# Side-chain replacements in a nanobody designed against a UPF0386 protein

The target was UPF0386 protein GCM10011316_33720 from Stappiaceae.

Target sequence: MRKAAVNRLFARIRTVFPMDISKAEQRVLHLLAQGGRIRVEKDDRGQIERIETITRDGWYWSGCDLPLFKKLKRRRFISSRNSGPYLITPLGLRRVRSQLDNR

Starting nanobody, numbered sequentially along the chain: EVQLAESGGGLVEPGGSLRLSCAASGRGFSRYTMGWGRQAPGKQRELVATIDPDGYTMYVDSVKGRFTISRDNAKNTVYLQMNSLKPEDTAVYYCNATLLDPGGNSYESWGQGTQVTVSS

In silico complex, binder last:
Amino acid sequence: MRKAAVNRLFARIRTVFPMDISKAEQRVLHLLAQGGRIRVEKDDRGQIERIETITRDGWYWSGCDLPLFKKLKRRRFISSRNSGPYLITPLGLRRVRSQLDNR
Amino acid sequence: EVQLAESGGGLVEPGGSLRLSCAASGRGFSRYTMGWGRQAPGKQRELVATIDPDGYTMYVDSVKGRFTISRDNAKNTVYLQMNSLKPEDTAVYYCNATLLDPGGNSYESWGQGTQVTVSS
């Protein structure tokens, strides 16, 4: 059961909103909405040089690269508090949930 | 729907490397999420790495940075490159194939396993 649930996360089916967020953005936001997080590593100048996307259950996922992360941050769909990991914001939640729950 | 055959296991010293292969037969390999699970004596089988049809990977913390999953859709084969092996990696390693169809059904297959033993 747990093994199949992990595979289903990666095979999820979604409805695309017209022109608002890309398939790649939605995949990241969906993972974060389920309890995932993005941890960052900064260089000596304080610039984000590497990220790791981690599922609720602690798995490391390769589907979010640095350009995509920066885009999500710029769009305010993700944010960090107290130098913690990046989490989905209420705005990001509305975007991904509106697309999935649009019956 | 797919049958899976693992190979490449063996005995290796701590810090060593092994490359596992999994040959898949049957239709639709490129649509499956492929993975590797392992089962140590007296423990439950656990997935440790997956690779989806688009090439995105997932790893558990205990193997992140040491194991690399890859696939070759032309050869219907998935690989697990295992580096910096530790005694706690000792287990039977199983190939996994999972497909979620549009109707919501989940299809899962496991291979028969290949033994990996990390010991001095």
């Amino acid at each position: 059961m747990r093994k199949a649930a992990v595979n289903r996360l990666f095979a999820r089916i979604r409805t695309v909103f017209p022109m608002d967020i890309s398939k790649a953005e939605q995949r990241v936001l969906h993972l974060l909405a389920q309890g995932g997080r993005i941890r960052v590593e900064k260089d000596d100048r304080g610039q984000i040089e590497r990220i790791e996307t981690i599922t609720r259950d602690g798995w490391y996922w390769s589907g979010c690269d640095l350009p995509l992360f920066k885009k999500l941050k710029r769009r305010r769909f993700i944010s960090s508090r107290n130098s913690g990991p990046y989490l989905i914001t209420p705005l990001g939640l509305r975007r991904v949930r509106s697309q999935l729950d649009n019956r | 729907e797919v049958q899976l055959a693992e190979s490449g296991g063996g005995l290796v010293e701590p810090g060593g490397s092994l490359r596992l292969s999994c040959a898949a037969s049957g239709r639709g390999f490129s649509r499956y999420t492929m993975g590797w699970g392992r089962q140590a004596p007296g423990k439950q089988r656990e997935l440790v790495a997956t690779i989806d049809p688009d090439g995105y990977t997932m790893y558990v913390d205990s193997v992140k940075g040491r194991f690399t999953i890859s696939r070759d859709n032309a050869k219907n084969t998935v690989y697990l490159q295992m580096n910096s092996l530790k005694p706690e990696d000792t287990a039977v390693y199983y190939c996994n194939a999972t497909l979620l169809d549009p109707g919501g059904n989940s299809y899962e297959s496991w291979g028969q396993g290949t033994q990996v033993t990390v010991s001095s």

Every structure and outcome here reflects a computed view of the interface, not a laboratory measurement.

## 1. D52E

For binding to the target, D52E was predicted to be strongly detrimental. In the parent sequence, CDR2 residue D52 only grazed target F10, and with glutamate the binder could not be placed reliably. The longer acid may have fitted poorly, though so faint a contact did not explain so large a loss.

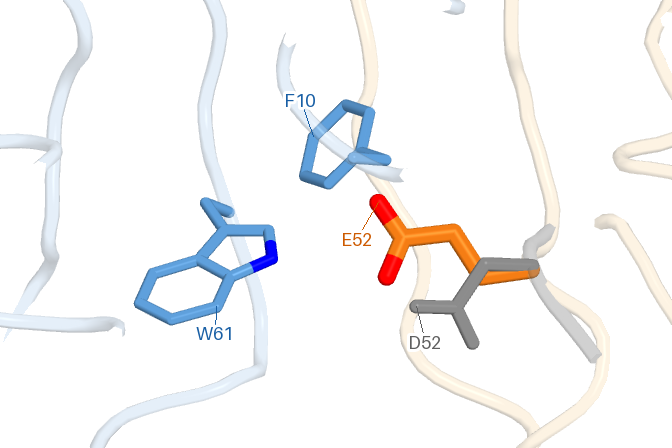
D52E laid onto the parent pose, with the old side chain gray, the new one orange, and target F10 and W61 blue. Each close-up shows one of several predicted models, with close polar atoms joined by dashes; the discussion ignores those that don't recur across predictions.

## 2. D52G/G104R

D52G/G104R weakened predicted affinity. It removed the binder side chain near target F10 and added a large cation at CDR3 position 104, which had made no lasting contact. No dependable pose emerged, and the two effects could not be separated.

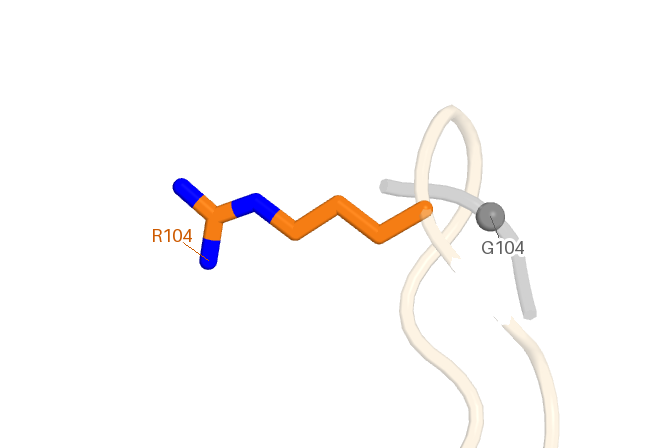
G104R, with no target residue near enough to draw.

## 3. T57I

With T57I, the binder was expected to grip the target worse. T57 in CDR2 had been hydrogen-bonded to target S62 through both backbone and side chain. Isoleucine lacks the hydroxyl, which may be why the variant's placement became uncertain.

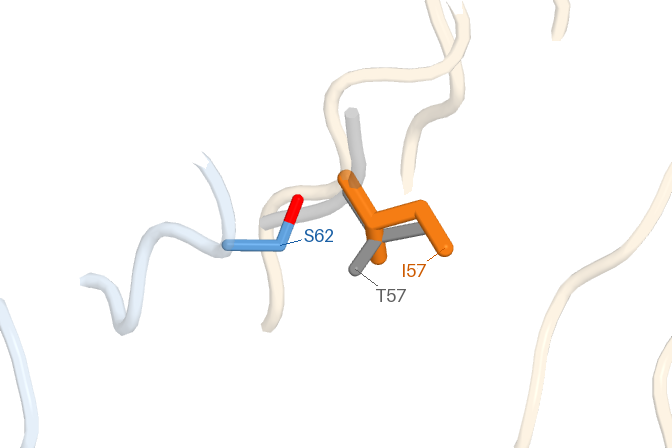
T57I beside target S62.

## 4. E108L

The computed verdict on E108L was reduced binding. E108 in CDR3 had no persistent target partner, yet exchanging its charge for a hydrophobic group left the docking unresolved. The contacts offered no explanation.

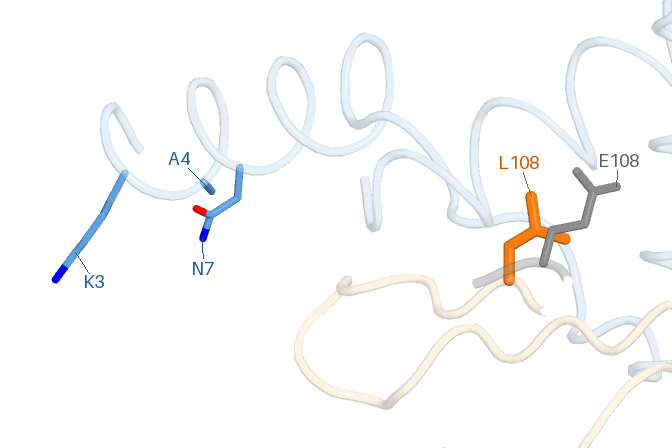
E108L with target K3, A4 and N7.

## 5. G55N

For modelled binding, G55N was neutral and was not kept. Both glycine and asparagine at this CDR2 position merely brushed target S62. The pose shifted and binder Y56 came to rest against target W61, without a net benefit.

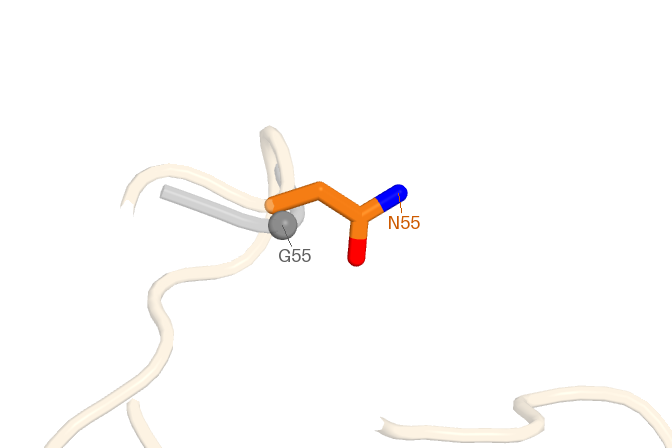
G55N, with no target residue within drawing distance.

## 6. M58E

M58E greatly weakened predicted affinity. M58 in CDR2 had nestled among target V6, F10, T55, W59 and W61, whereas the variant found no convincing pose. Burying a carboxylate in this largely hydrophobic patch probably cost too much.

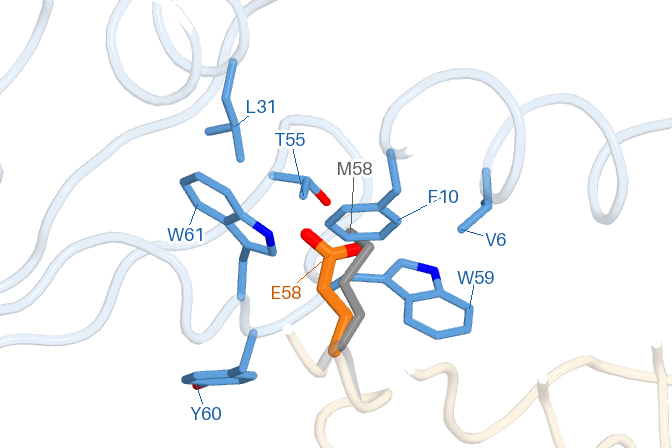
M58E laid onto the parent pose among target V6, F10, L31, T55, W59, Y60 and W61.

## 7. T50G/Y59I

With T50G/Y59I, the modelled binder gripped about the same, and the parent sequence stayed. The pose moved, and glycine gave up binder T50's faint contact with target W59. Binder I59 retained the backbone hydrogen bond to target Y60, an interaction that needs no particular side chain.

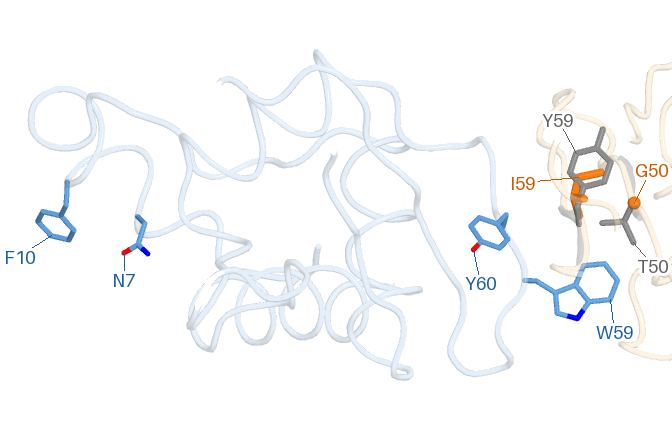
T50G/Y59I with target N7, F10, W59 and Y60.

## 8. Y56F/L100E

The verdict on Y56F/L100E was improved predicted binding, and both replacements entered the parent sequence. Binder Y56 had leaned on target G63, while the less polar phenylalanine also reached target R27 and W61. In CDR3, L100 had lain against R8 and A11 of a target helix, but glutamate found no regular partner. Either replacement could have supplied the gain.

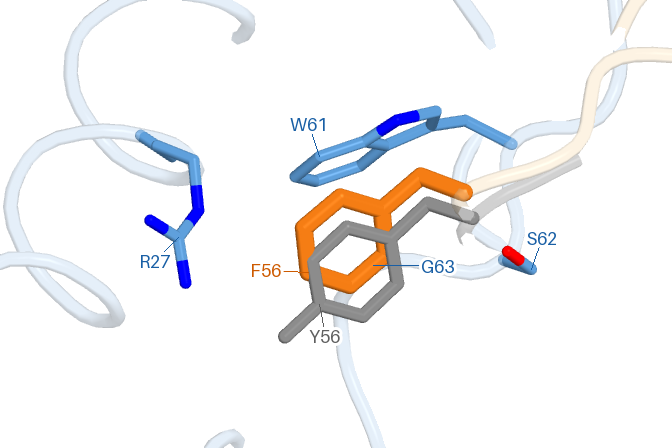
Y56F with target R27, W61, S62 and G63.

## 9. M58A

For binding to the target, M58A was predicted to be beneficial, and it was carried forward. Alanine lost methionine's contact with target T55 but still met target W59 and W61. A compact nonpolar group may have sat more comfortably against these tryptophans.

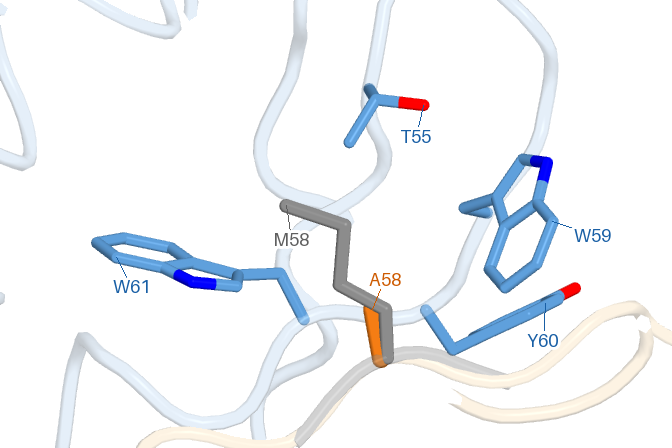
M58A with target T55, W59, Y60 and W61.

## 10. D52E

On the updated parent sequence, D52E sharply weakened computed affinity. Binder D52 had no consistent contact here, while glutamate formed a hydrogen bond to target W61. That added bond did not account for the loss, but failure in two backgrounds suggested that the extra length was poorly tolerated.

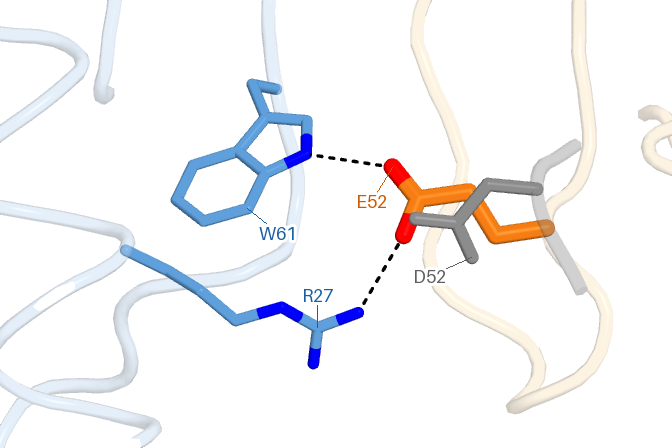
D52E with target R27 and W61.

## 11. T57S/A58E

With T57S/A58E, the binder was predicted to grip far worse. T57 had hydrogen-bonded to target S62, and A58 had rested on target W59 and W61; the variant had no trustworthy placement. Serine kept a hydroxyl and M58E had already fared badly, so the charge was the likelier cause, although T57S was never tested alone.

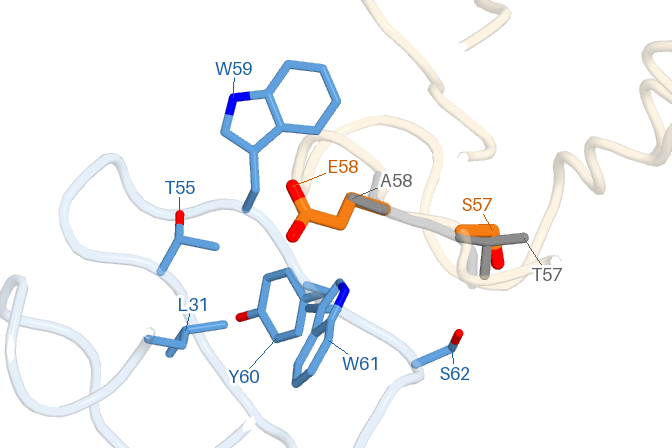
T57S/A58E laid onto the parent pose near target L31, T55, W59, Y60, W61 and S62.

## 12. F56N

The modelled verdict on F56N was reduced binding. The binder's ring had pressed against target R27 and G63, whereas asparagine only skimmed target W61, S62 and G63. A short polar amide probably suited this surface less than a larger, greasier group.

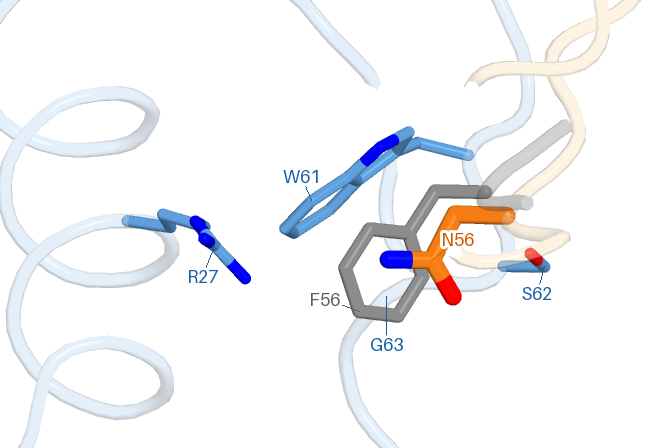
F56N with target R27, W61, S62 and G63.

## 13. Y59W

For predicted binding, Y59W was strongly beneficial, and it joined the parent sequence. The binder's new tryptophan preserved the backbone hydrogen bond to target Y60 and added packing against target Y60, W61 and S62. The broader ring plausibly covered surface that tyrosine and isoleucine had left unused. In the framework, D61 gained a hydrogen bond to target Y60, while K64 came near the similarly charged target R39.

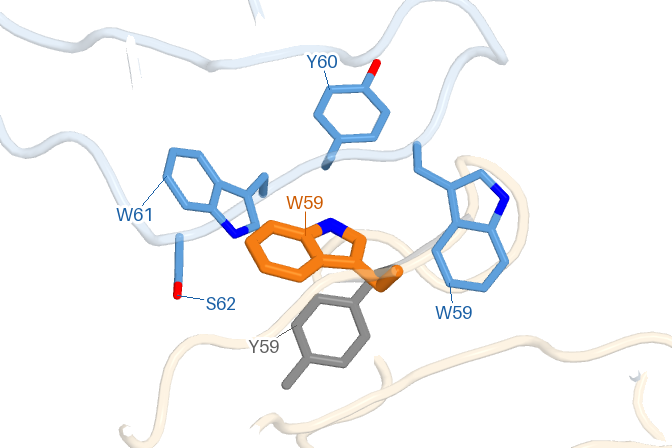
Y59W, with the old binder laid onto the new pose, beside target W59, Y60, W61 and S62.

## 14. T50G/T57Y

T50G/T57Y lowered the expected affinity. Binder T50 had sat against target W59, but glycine made only glancing contact with target F10 and W59. Binder Y57 lay on target S62 and kept the backbone-mediated bonds, yet lost threonine's remaining hydrogen bond. The pose shifted, bringing binder T33 onto target F10. Since T50G had appeared in a neutral pair, T57Y was the more plausible cause, though it was not isolated.

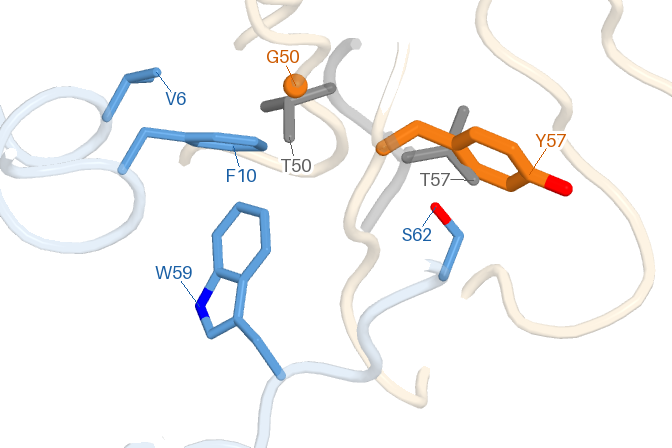
T50G/T57Y with target V6, F10, W59 and S62.

## 15. F56Y

With F56Y, the predicted grip was about the same, so phenylalanine stayed. Tyrosine maintained the contacts with target R27 and G63, added a hydrogen bond to R27 and touched target W61. This neutral reversal hinted that L100E had contributed in variant 8, although the background had since changed.

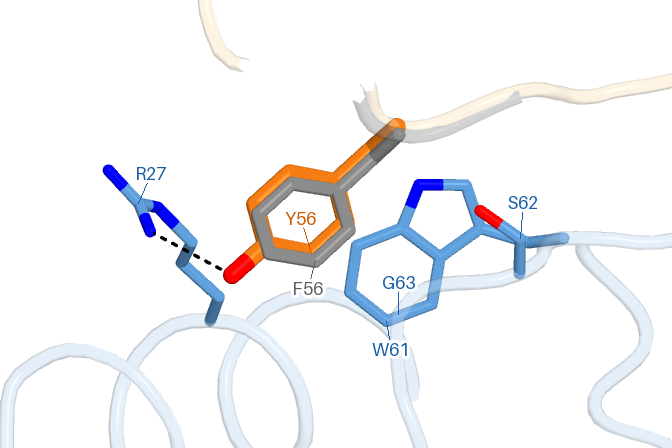
F56Y with target R27, W61, S62 and G63.

## 16. F56M

The verdict on F56M was essentially unchanged predicted binding, and it was not adopted. Methionine traded the ring's packing against target R27 and G63 for light contact with target R27, W61, S62 and G63. Binder D54 gained a salt bridge to target K23. That bridge, or methionine's hydrophobicity, may explain why it fared better than the equally loose asparagine.

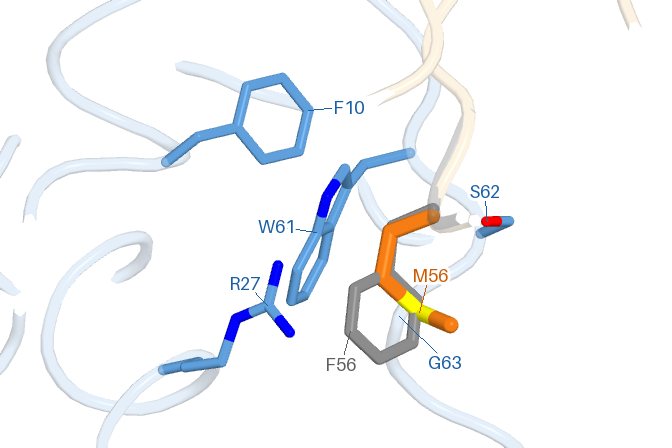
F56M with target F10, R27, W61, S62 and G63.

## Final design

The best design carried Y56F/M58A/Y59W/L100E and was predicted to bind far better than the starting nanobody.

Final sequence: EVQLAESGGGLVEPGGSLRLSCAASGRGFSRYTMGWGRQAPGKQRELVATIDPDGFTAWVDSVKGRFTISRDNAKNTVYLQMNSLKPEDTAVYYCNATLEDPGGNSYESWGQGTQVTVSS

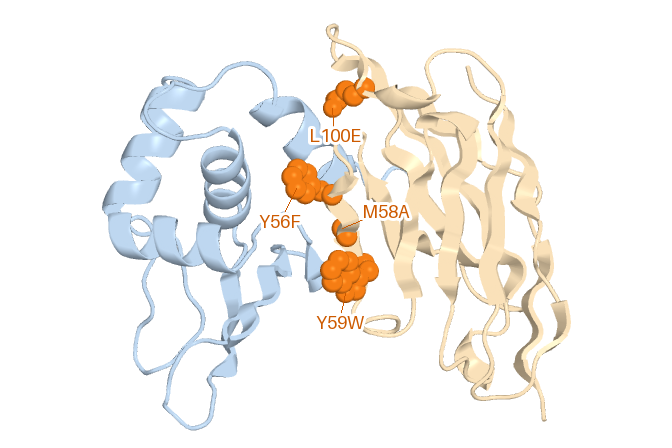
The final complex, with the target pale blue, the binder pale orange and side chains that differ from the start as orange spheres.

## What the target wanted from a binder

The predictions favored an interface built from CDR2 and nearby framework, lying along the target's W59–Y60–W61 strand and the following S62–G63 loop. On the binder, they preferred tryptophan at 59, a small nonpolar alanine at 58, and a hydrogen-bonding threonine at 57. Position 56 accepted phenylalanine, tyrosine or methionine, suggesting a need for nonpolar bulk.

Around this core, binder L47, T50 and V60 covered target W59, and binder D61 and K64 met target Y60. Salt bridges joined binder D54 to target R27 and binder K64 to target E52. None of these supporting positions was tested alone.

The predictions most strongly disfavored glutamate at binder positions 52 and 58. They also argued against asparagine at 56, isoleucine and probably tyrosine at 57, and leucine at 108. An extra hydrogen bond alone did not ensure better predicted binding; the largest gain came with broader aromatic packing over a preserved backbone pairing.